Engineer: The target is small ribosomal subunit protein uS8 from the Parcubacteria group.

Target sequence: MTDPIADMLTRIKNAYAVKKETVSVPYSKFKYALAQVLGKEGFVMEVERKGRGVKRTIAIKLNYVEGEPAVTNFKRISKPGQRTYSGYSEISKHRRGRGMAILSTPQGLLTDKEARKNKIGGEILCEIW

Starting minibinder: GPSPEEREDLREELEELRAFLKLLEFLYEMDKAEGDRAEAARSERWYRRTVAKMERIEARLAQ

Structure prediction before any mutation:
Amino acid sequence: MTDPIADMLTRIKNAYAVKKETVSVPYSKFKYALAQVLGKEGFVMEVERKGRGVKRTIAIKLNYVEGEPAVTNFKRISKPGQRTYSGYSEISKHRRGRGMAILSTPQGLLTDKEARKNKIGGEILCEIW
Amino acid sequence: GPSPEEREDLREELEELRAFLKLLEFLYEMDKAEGDRAEAARSERWYRRTVAKMERIEARLAQ
């Protein structure tokens, strides 16, 4: 597996496309942290770590607002072979104020709004709309 | 009570949730300072949910 974060985002997107209530992805510490931020932002409803040892998974309950998915799409930005960084003031120019970006920063995983408020840049993991 | 393997898994999850709580506290204070009440309330709501989960884990570890 060359990009486990892209795999996670794709699994969530596909689950929304077929109107599933939940989706499971293989566990990692970083994926669990990212899933928690997605939950806090309302892109998913609930996030639970399940199982034991090396077979652990993250069970994600999807969020539907009036029957419609909370997320239209994800775009993976920074990839293992091609990392993408941005200063805090440059983030929204990329999206022209549409959607949200998640950054990996020294302060943890932040949205573009949070990174701007804290005046901290980082690696752009993904965009969500 | 939990087996030794289960205790290690629970302690690991607890450590991860503590890191998330620190992030939520940081965001709450930042959002309050900026007057962003909706975002502060979101962080507070998730803080409370996370604390409740941590309390369940701690209770299991205490057995």

Analyst: All structures and binding effects here are computed predictions, not measurements.

Engineer: What does E16F do in the binder's first helix?

Analyst: It is predicted to improve binding. Glutamate lay against target Y27, K29 and Y32, with a hydrogen bond to Y27 and a salt bridge to R49. Phenylalanine gives these bonds up and rests on target Y32, A33 and Q36, while binder E13 takes over the bridge. An aromatic ring probably suits this partly nonpolar helix surface. This becomes the best design so far.

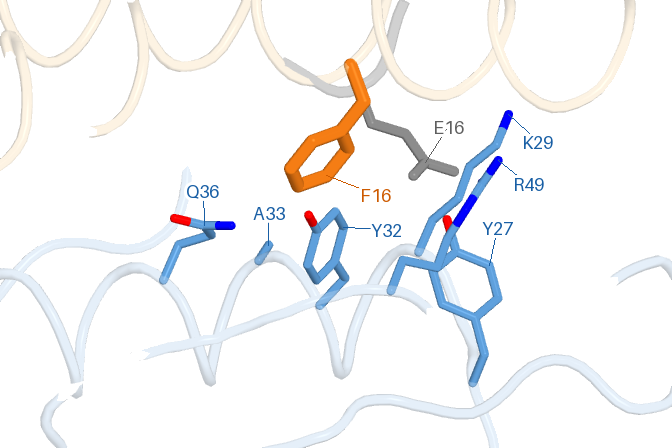
E16F, with the old side chain gray, the new one orange, and target residues including Y32, A33 and R49 blue. Only one of the repeated predictions is pictured each time, with dashes for its possible hydrogen bonds; the description keeps to bonds found in a majority of the models.

Engineer: And D9F/F16L on top of that?

Analyst: Predicted affinity is much lower, so both are dropped. Phenylalanine at 9 lies against target R49 and R56 but cannot keep aspartate's salt bridge to R56. Leucine at 16 leaves target A33 and Q36 for Y27 and K29. Either could be responsible.

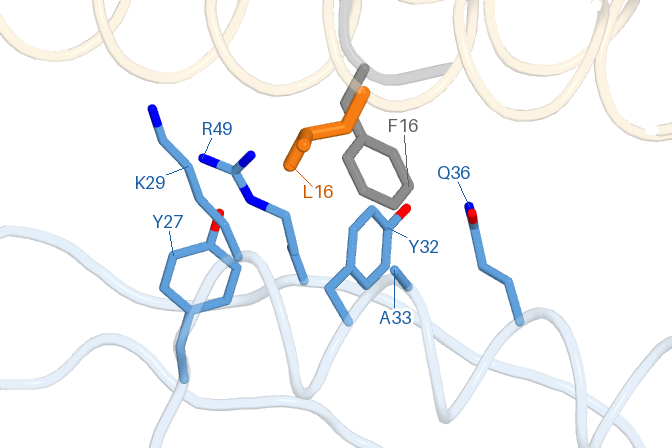
F16L beside target Y27, K29, Y32 and A33.

Engineer: What about E13H/E39D, one edit in each helix?

Analyst: The pair is computed to be favorable and is carried forward. Histidine keeps the hydrogen bond to target Y32 and adds packing against it, though the salt bridge to R49 goes. In the second helix, glutamate only grazed target K113 and K117, whereas aspartate bridges to both. This trial cannot divide the credit.

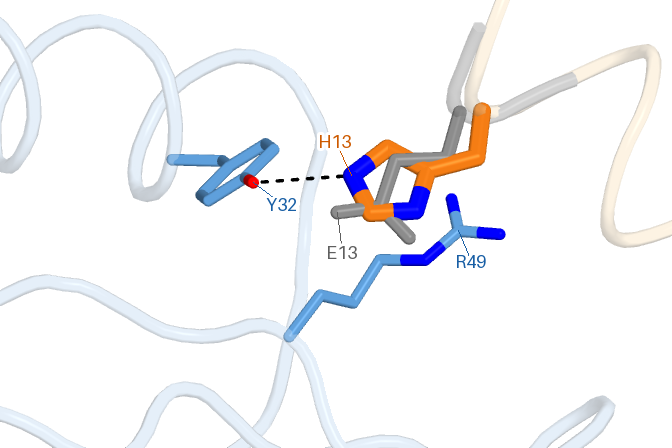
E13H with target Y32 and R49.

Engineer: How does L17D/D31S fare?

Analyst: It is superior by the score and becomes the best design so far. Leucine hardly reached target Y32 and Q36, while aspartate forms a salt bridge with R49. Serine surrenders a bridge to target K117 but removes a negative charge near E114. Binder H13 also switches its hydrogen bond from target Y32 to R56, and binder E12 loses its bridge to R49, so the gain may reflect the whole rearrangement.

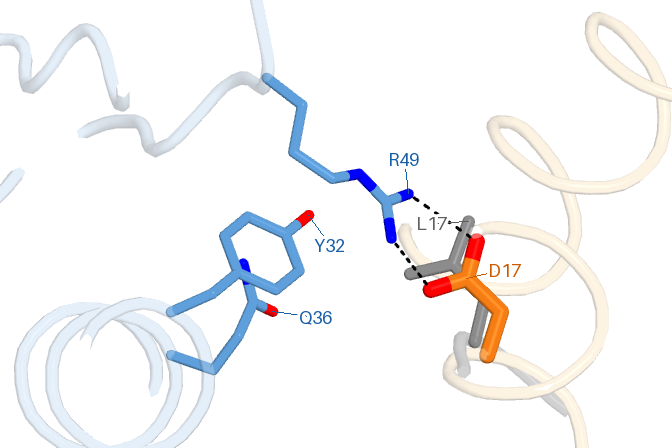
L17D among target Y32, Q36 and R49.

Engineer: Does M30V matter?

Analyst: Predicted affinity is about the same, so methionine stays. It packs against target E114, K117 and N118. The shorter valine reaches only the latter two, suggesting that this E114 contact is dispensable.

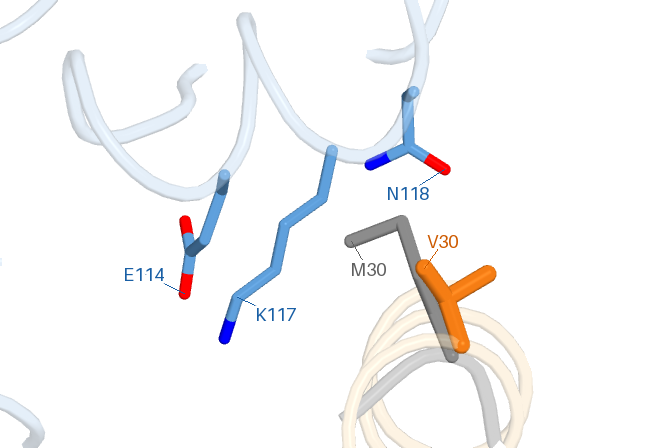
M30V near target E114, K117 and N118.

Engineer: And a larger residue there, M30Y?

Analyst: That is disfavored by the calculation and set aside. Tyrosine keeps the same two target contacts as valine and hydrogen-bonds to the K117 backbone, but binder E34 loses its packing on K117. The new bond may come at a cost to neighboring contacts.

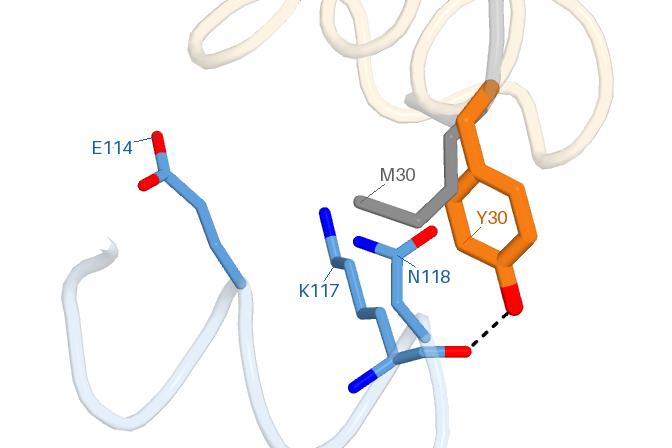
M30Y near target E114, K117 and N118.

Engineer: What happens with F16Y/L27Y?

Analyst: It is predicted to impair binding severely, and neither edit is kept. Tyrosine at 16 holds target Y32 and A33 but loses K29. At 27 it retains leucine's contacts with target L110 and E114, adding K40 and a hydrogen bond to the L109 backbone. Meanwhile binder L24 loses target K40, and binder D39 its bridge to K117. The added bulk may disturb the fit.

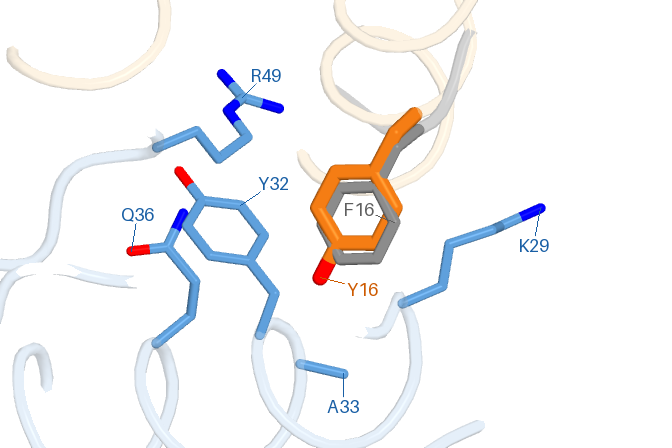
F16Y against target K29, Y32 and A33.

Engineer: What about R18Q?

Analyst: The calculation is essentially indifferent, and arginine stays. Neither side chain makes lasting contact with the target, which probably explains the tolerance.

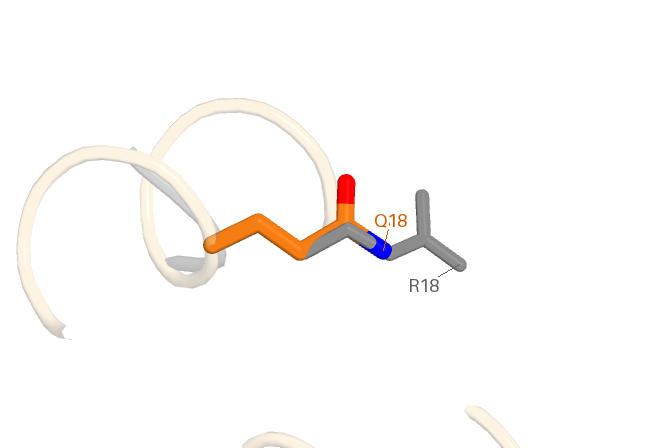
R18Q, with no target residue close enough to draw.

Engineer: And E5D, near the binder's N-terminus?

Analyst: Predicted binding hardly changes, so it is not adopted. Glutamate only brushes target R52 and G53, and the shorter aspartate has no stable contact. There seems little to lose here.

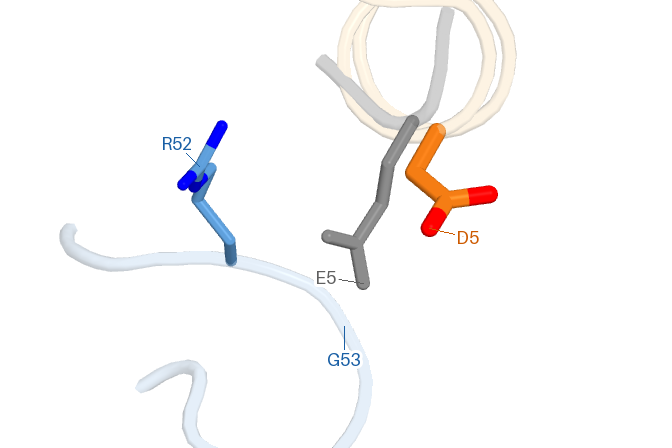
E5D near target R52 and G53.

Engineer: How does the binder take E12Q/R49F?

Analyst: The pair is strongly disfavored by the calculation and discarded. Binder E12 lay against target K29 and bridged to R56, while the binder's own R49, in its second helix, bridged to target E46. Removing both charges may be the cause, but the complex has no reliable placement, so new contacts cannot be described.

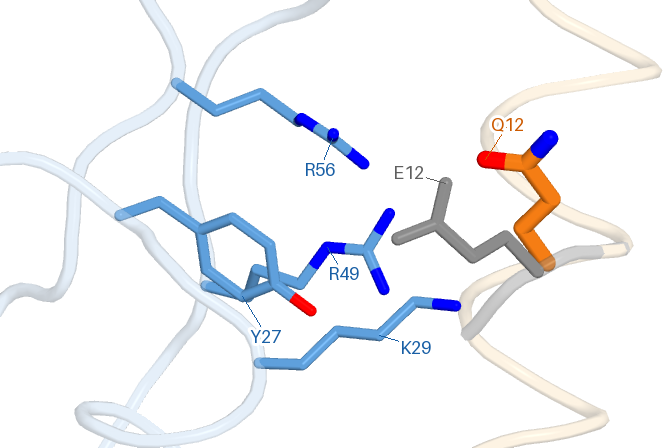
E12Q with target Y27, K29, R49 and R56.

Engineer: What comes of F20Q/M30F?

Analyst: It comes out about level by the score and is not kept. Glutamine packs against target Q36 as phenylalanine did. Phenylalanine at 30 touches target K117 and N118 but not E114, and binder K53 gains a bridge to target E48. Unless these effects cancel, position 30 accepts a ring, and tyrosine's hydroxyl may have been its problem.

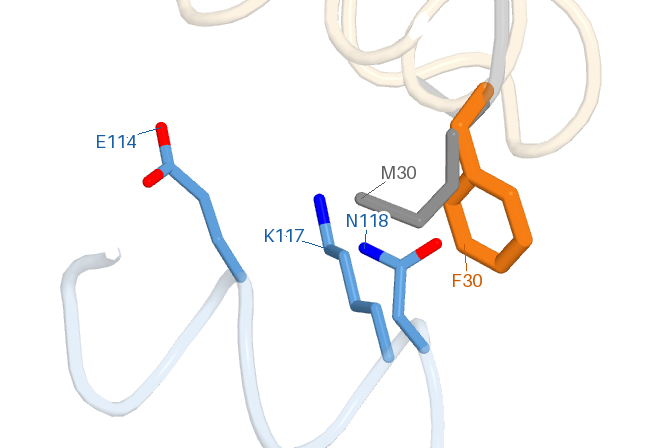
M30F near target E114, K117 and N118.

Engineer: And H13E/W46Q?

Analyst: Predicted affinity falls sharply, so both are rejected. Histidine packed against target R49 and hydrogen-bonded to R56. Tryptophan, in the second helix, covered target G39 and K40 and hydrogen-bonded to Q36. No trustworthy binding arrangement emerges. Since earlier designs accommodated E13, losing the broad tryptophan ring is my main suspect, though it is not tested alone.

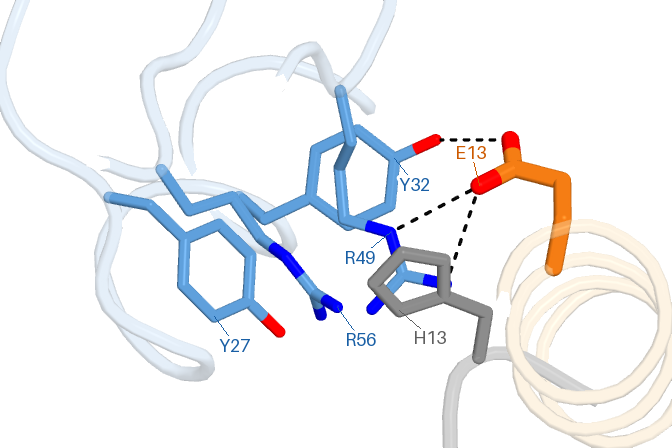
H13E with target Y27, Y32, R49 and R56.

Engineer: What if D39E restores the original residue?

Analyst: The computed result is about the same, and aspartate stays. Glutamate still touches target K113, but loses the bridges to K113 and K117 and sits near acidic E114 as well as E41. Those bridges appear to add little. That hints that histidine drove the E13H/E39D gain, although the design has changed since.

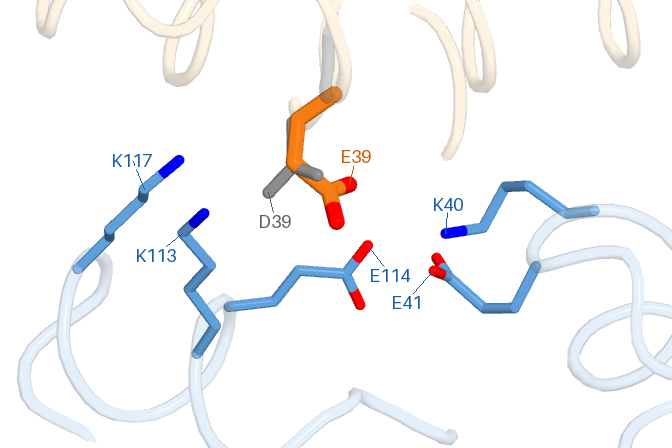
D39E among target E41, K113, E114 and K117.

Engineer: What does E6R/E12L give?

Analyst: It is far inferior by the score and is dropped. Position 6 trades a salt bridge with target R52 for a like charge beside it. Leucine at 12 loses glutamate's contacts with target K29 and R56 and finds no replacement. Both plausibly weaken the charge match to this basic region.

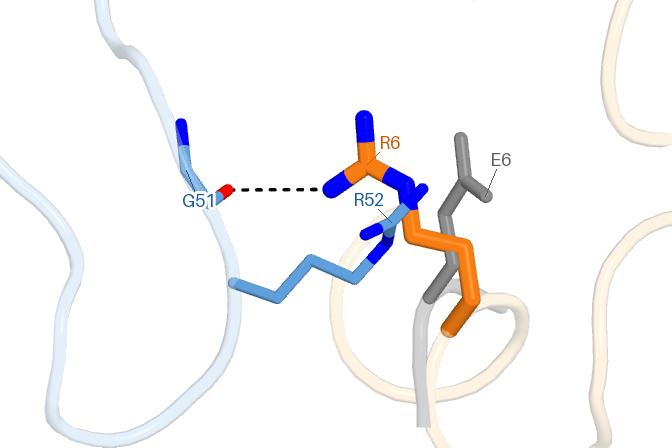
E6R beside target G51 and R52.

Engineer: How about D9T?

Analyst: Predicted affinity barely moves, so aspartate remains. Threonine loses the salt bridge to target R56 but still packs there, keeps the hydrogen bond to the G53 backbone and adds contact with R52. A small polar residue seems sufficient.

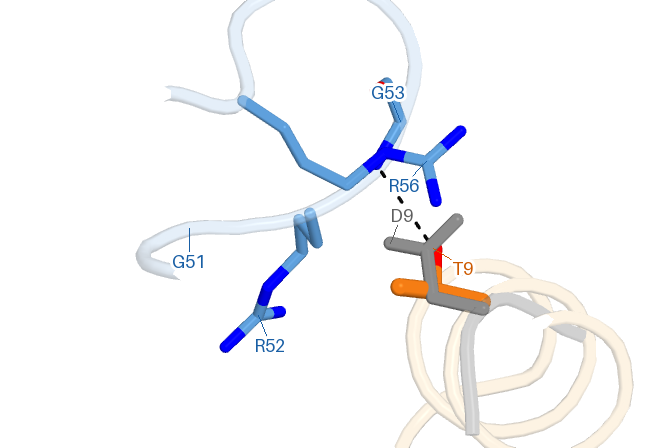
D9T with target R52, G53 and R56.

Engineer: And L23F?

Analyst: It is computed to be neutral and is not carried forward. Leucine skims target Q107, L109 and L110. Phenylalanine packs against L110, but binder L27 shifts from that residue to target K40, so one contact may simply replace another.

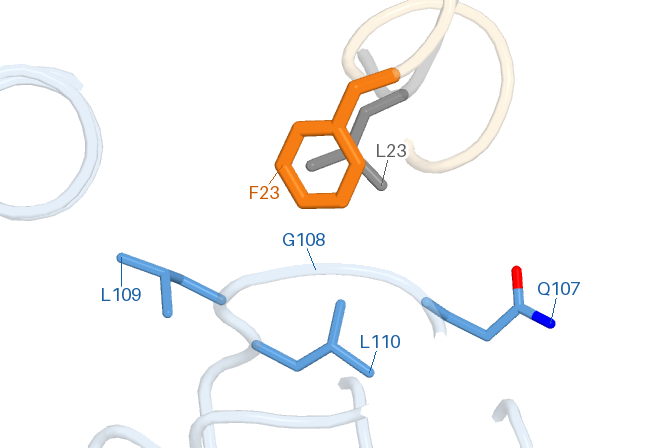
L23F near target Q107, L109 and L110.

Engineer: What is the result for E12Y/D39Y?

Analyst: It is computed to be highly unfavorable, and both are discarded. The acids bridged to target R56 and to K113 and K117, respectively. With tyrosines, the prediction cannot place the binder with confidence. Every trial replacing binder E12 fares badly, which suggests it matters, but each includes a second edit.

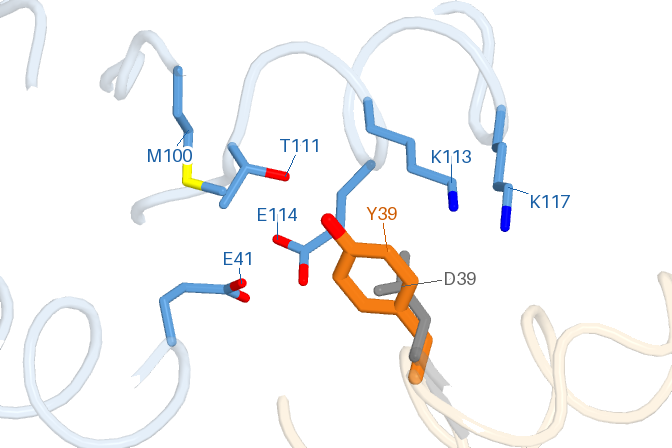
D39Y among target E41, K113, E114 and K117.

Engineer: And E6T/L27Q?

Analyst: This is predicted to impair binding greatly and is not kept. Threonine still touches target R52, without the salt bridge. Glutamine hydrogen-bonds to target E114 but gives up leucine's nonpolar contact with L110, and binder W46 loses its hydrogen bond to target Q36. Lost charge pairing, lost packing or both could explain it.

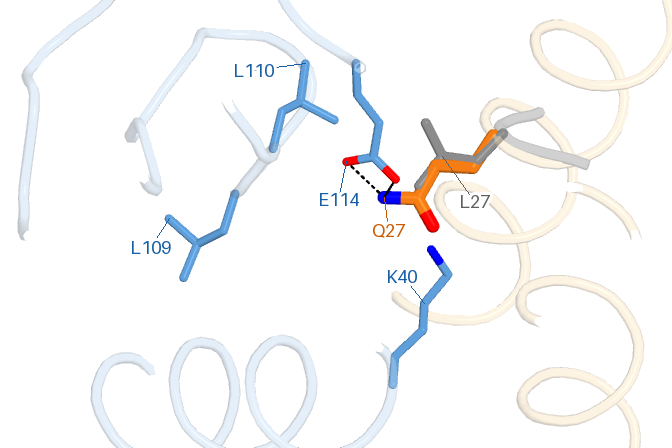
L27Q with target K40, L109, L110 and E114.

Engineer: Which design is best overall?

Analyst: The one carrying E13H/E16F/L17D/D31S/E39D. Its predicted affinity is much higher than the starting design's, and its interface is modelled with confidence.

Final sequence: GPSPEEREDLREHLEFDRAFLKLLEFLYEMSKAEGDRADAARSERWYRRTVAKMERIEARLAQ

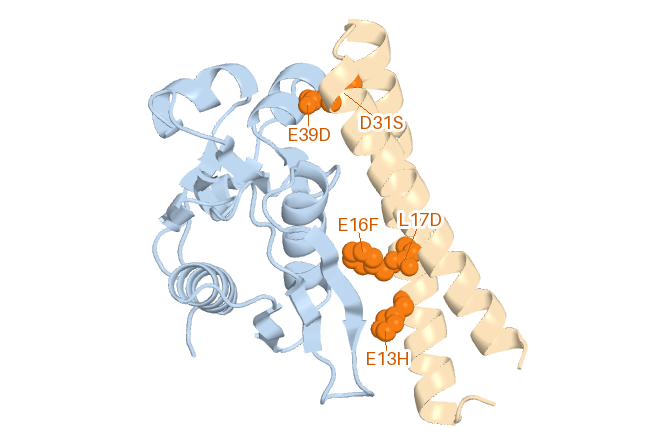
The whole final complex, with the target pale blue, the binder pale orange and side chains that differ from the start as orange spheres.

Engineer: So what does this target want from a binder?

Analyst: The predictions favor acids at binder positions 6, 12 and 17, facing target R52, R56 and R49, with histidine at 13 and a small polar residue at 9. They favor phenylalanine at 16 on target Y32 and A33, the clearest single-edit gain. The best design also keeps leucine at 27 against target L110, tryptophan at 46 over G39 and K40, and arginine at 49 paired with E46. Apart from positions 9 and 16, this evidence comes from paired edits.

Binder positions 5, 18, 23, 30 and 39 tolerate modest changes. The predictions argue against tyrosine at 30 and, less certainly, against removing the acids at 6 and 12, placing a positive charge beside target R52, or swapping the packing residues at 16, 27 and 46 for more polar ones, even when a hydrogen bond is gained.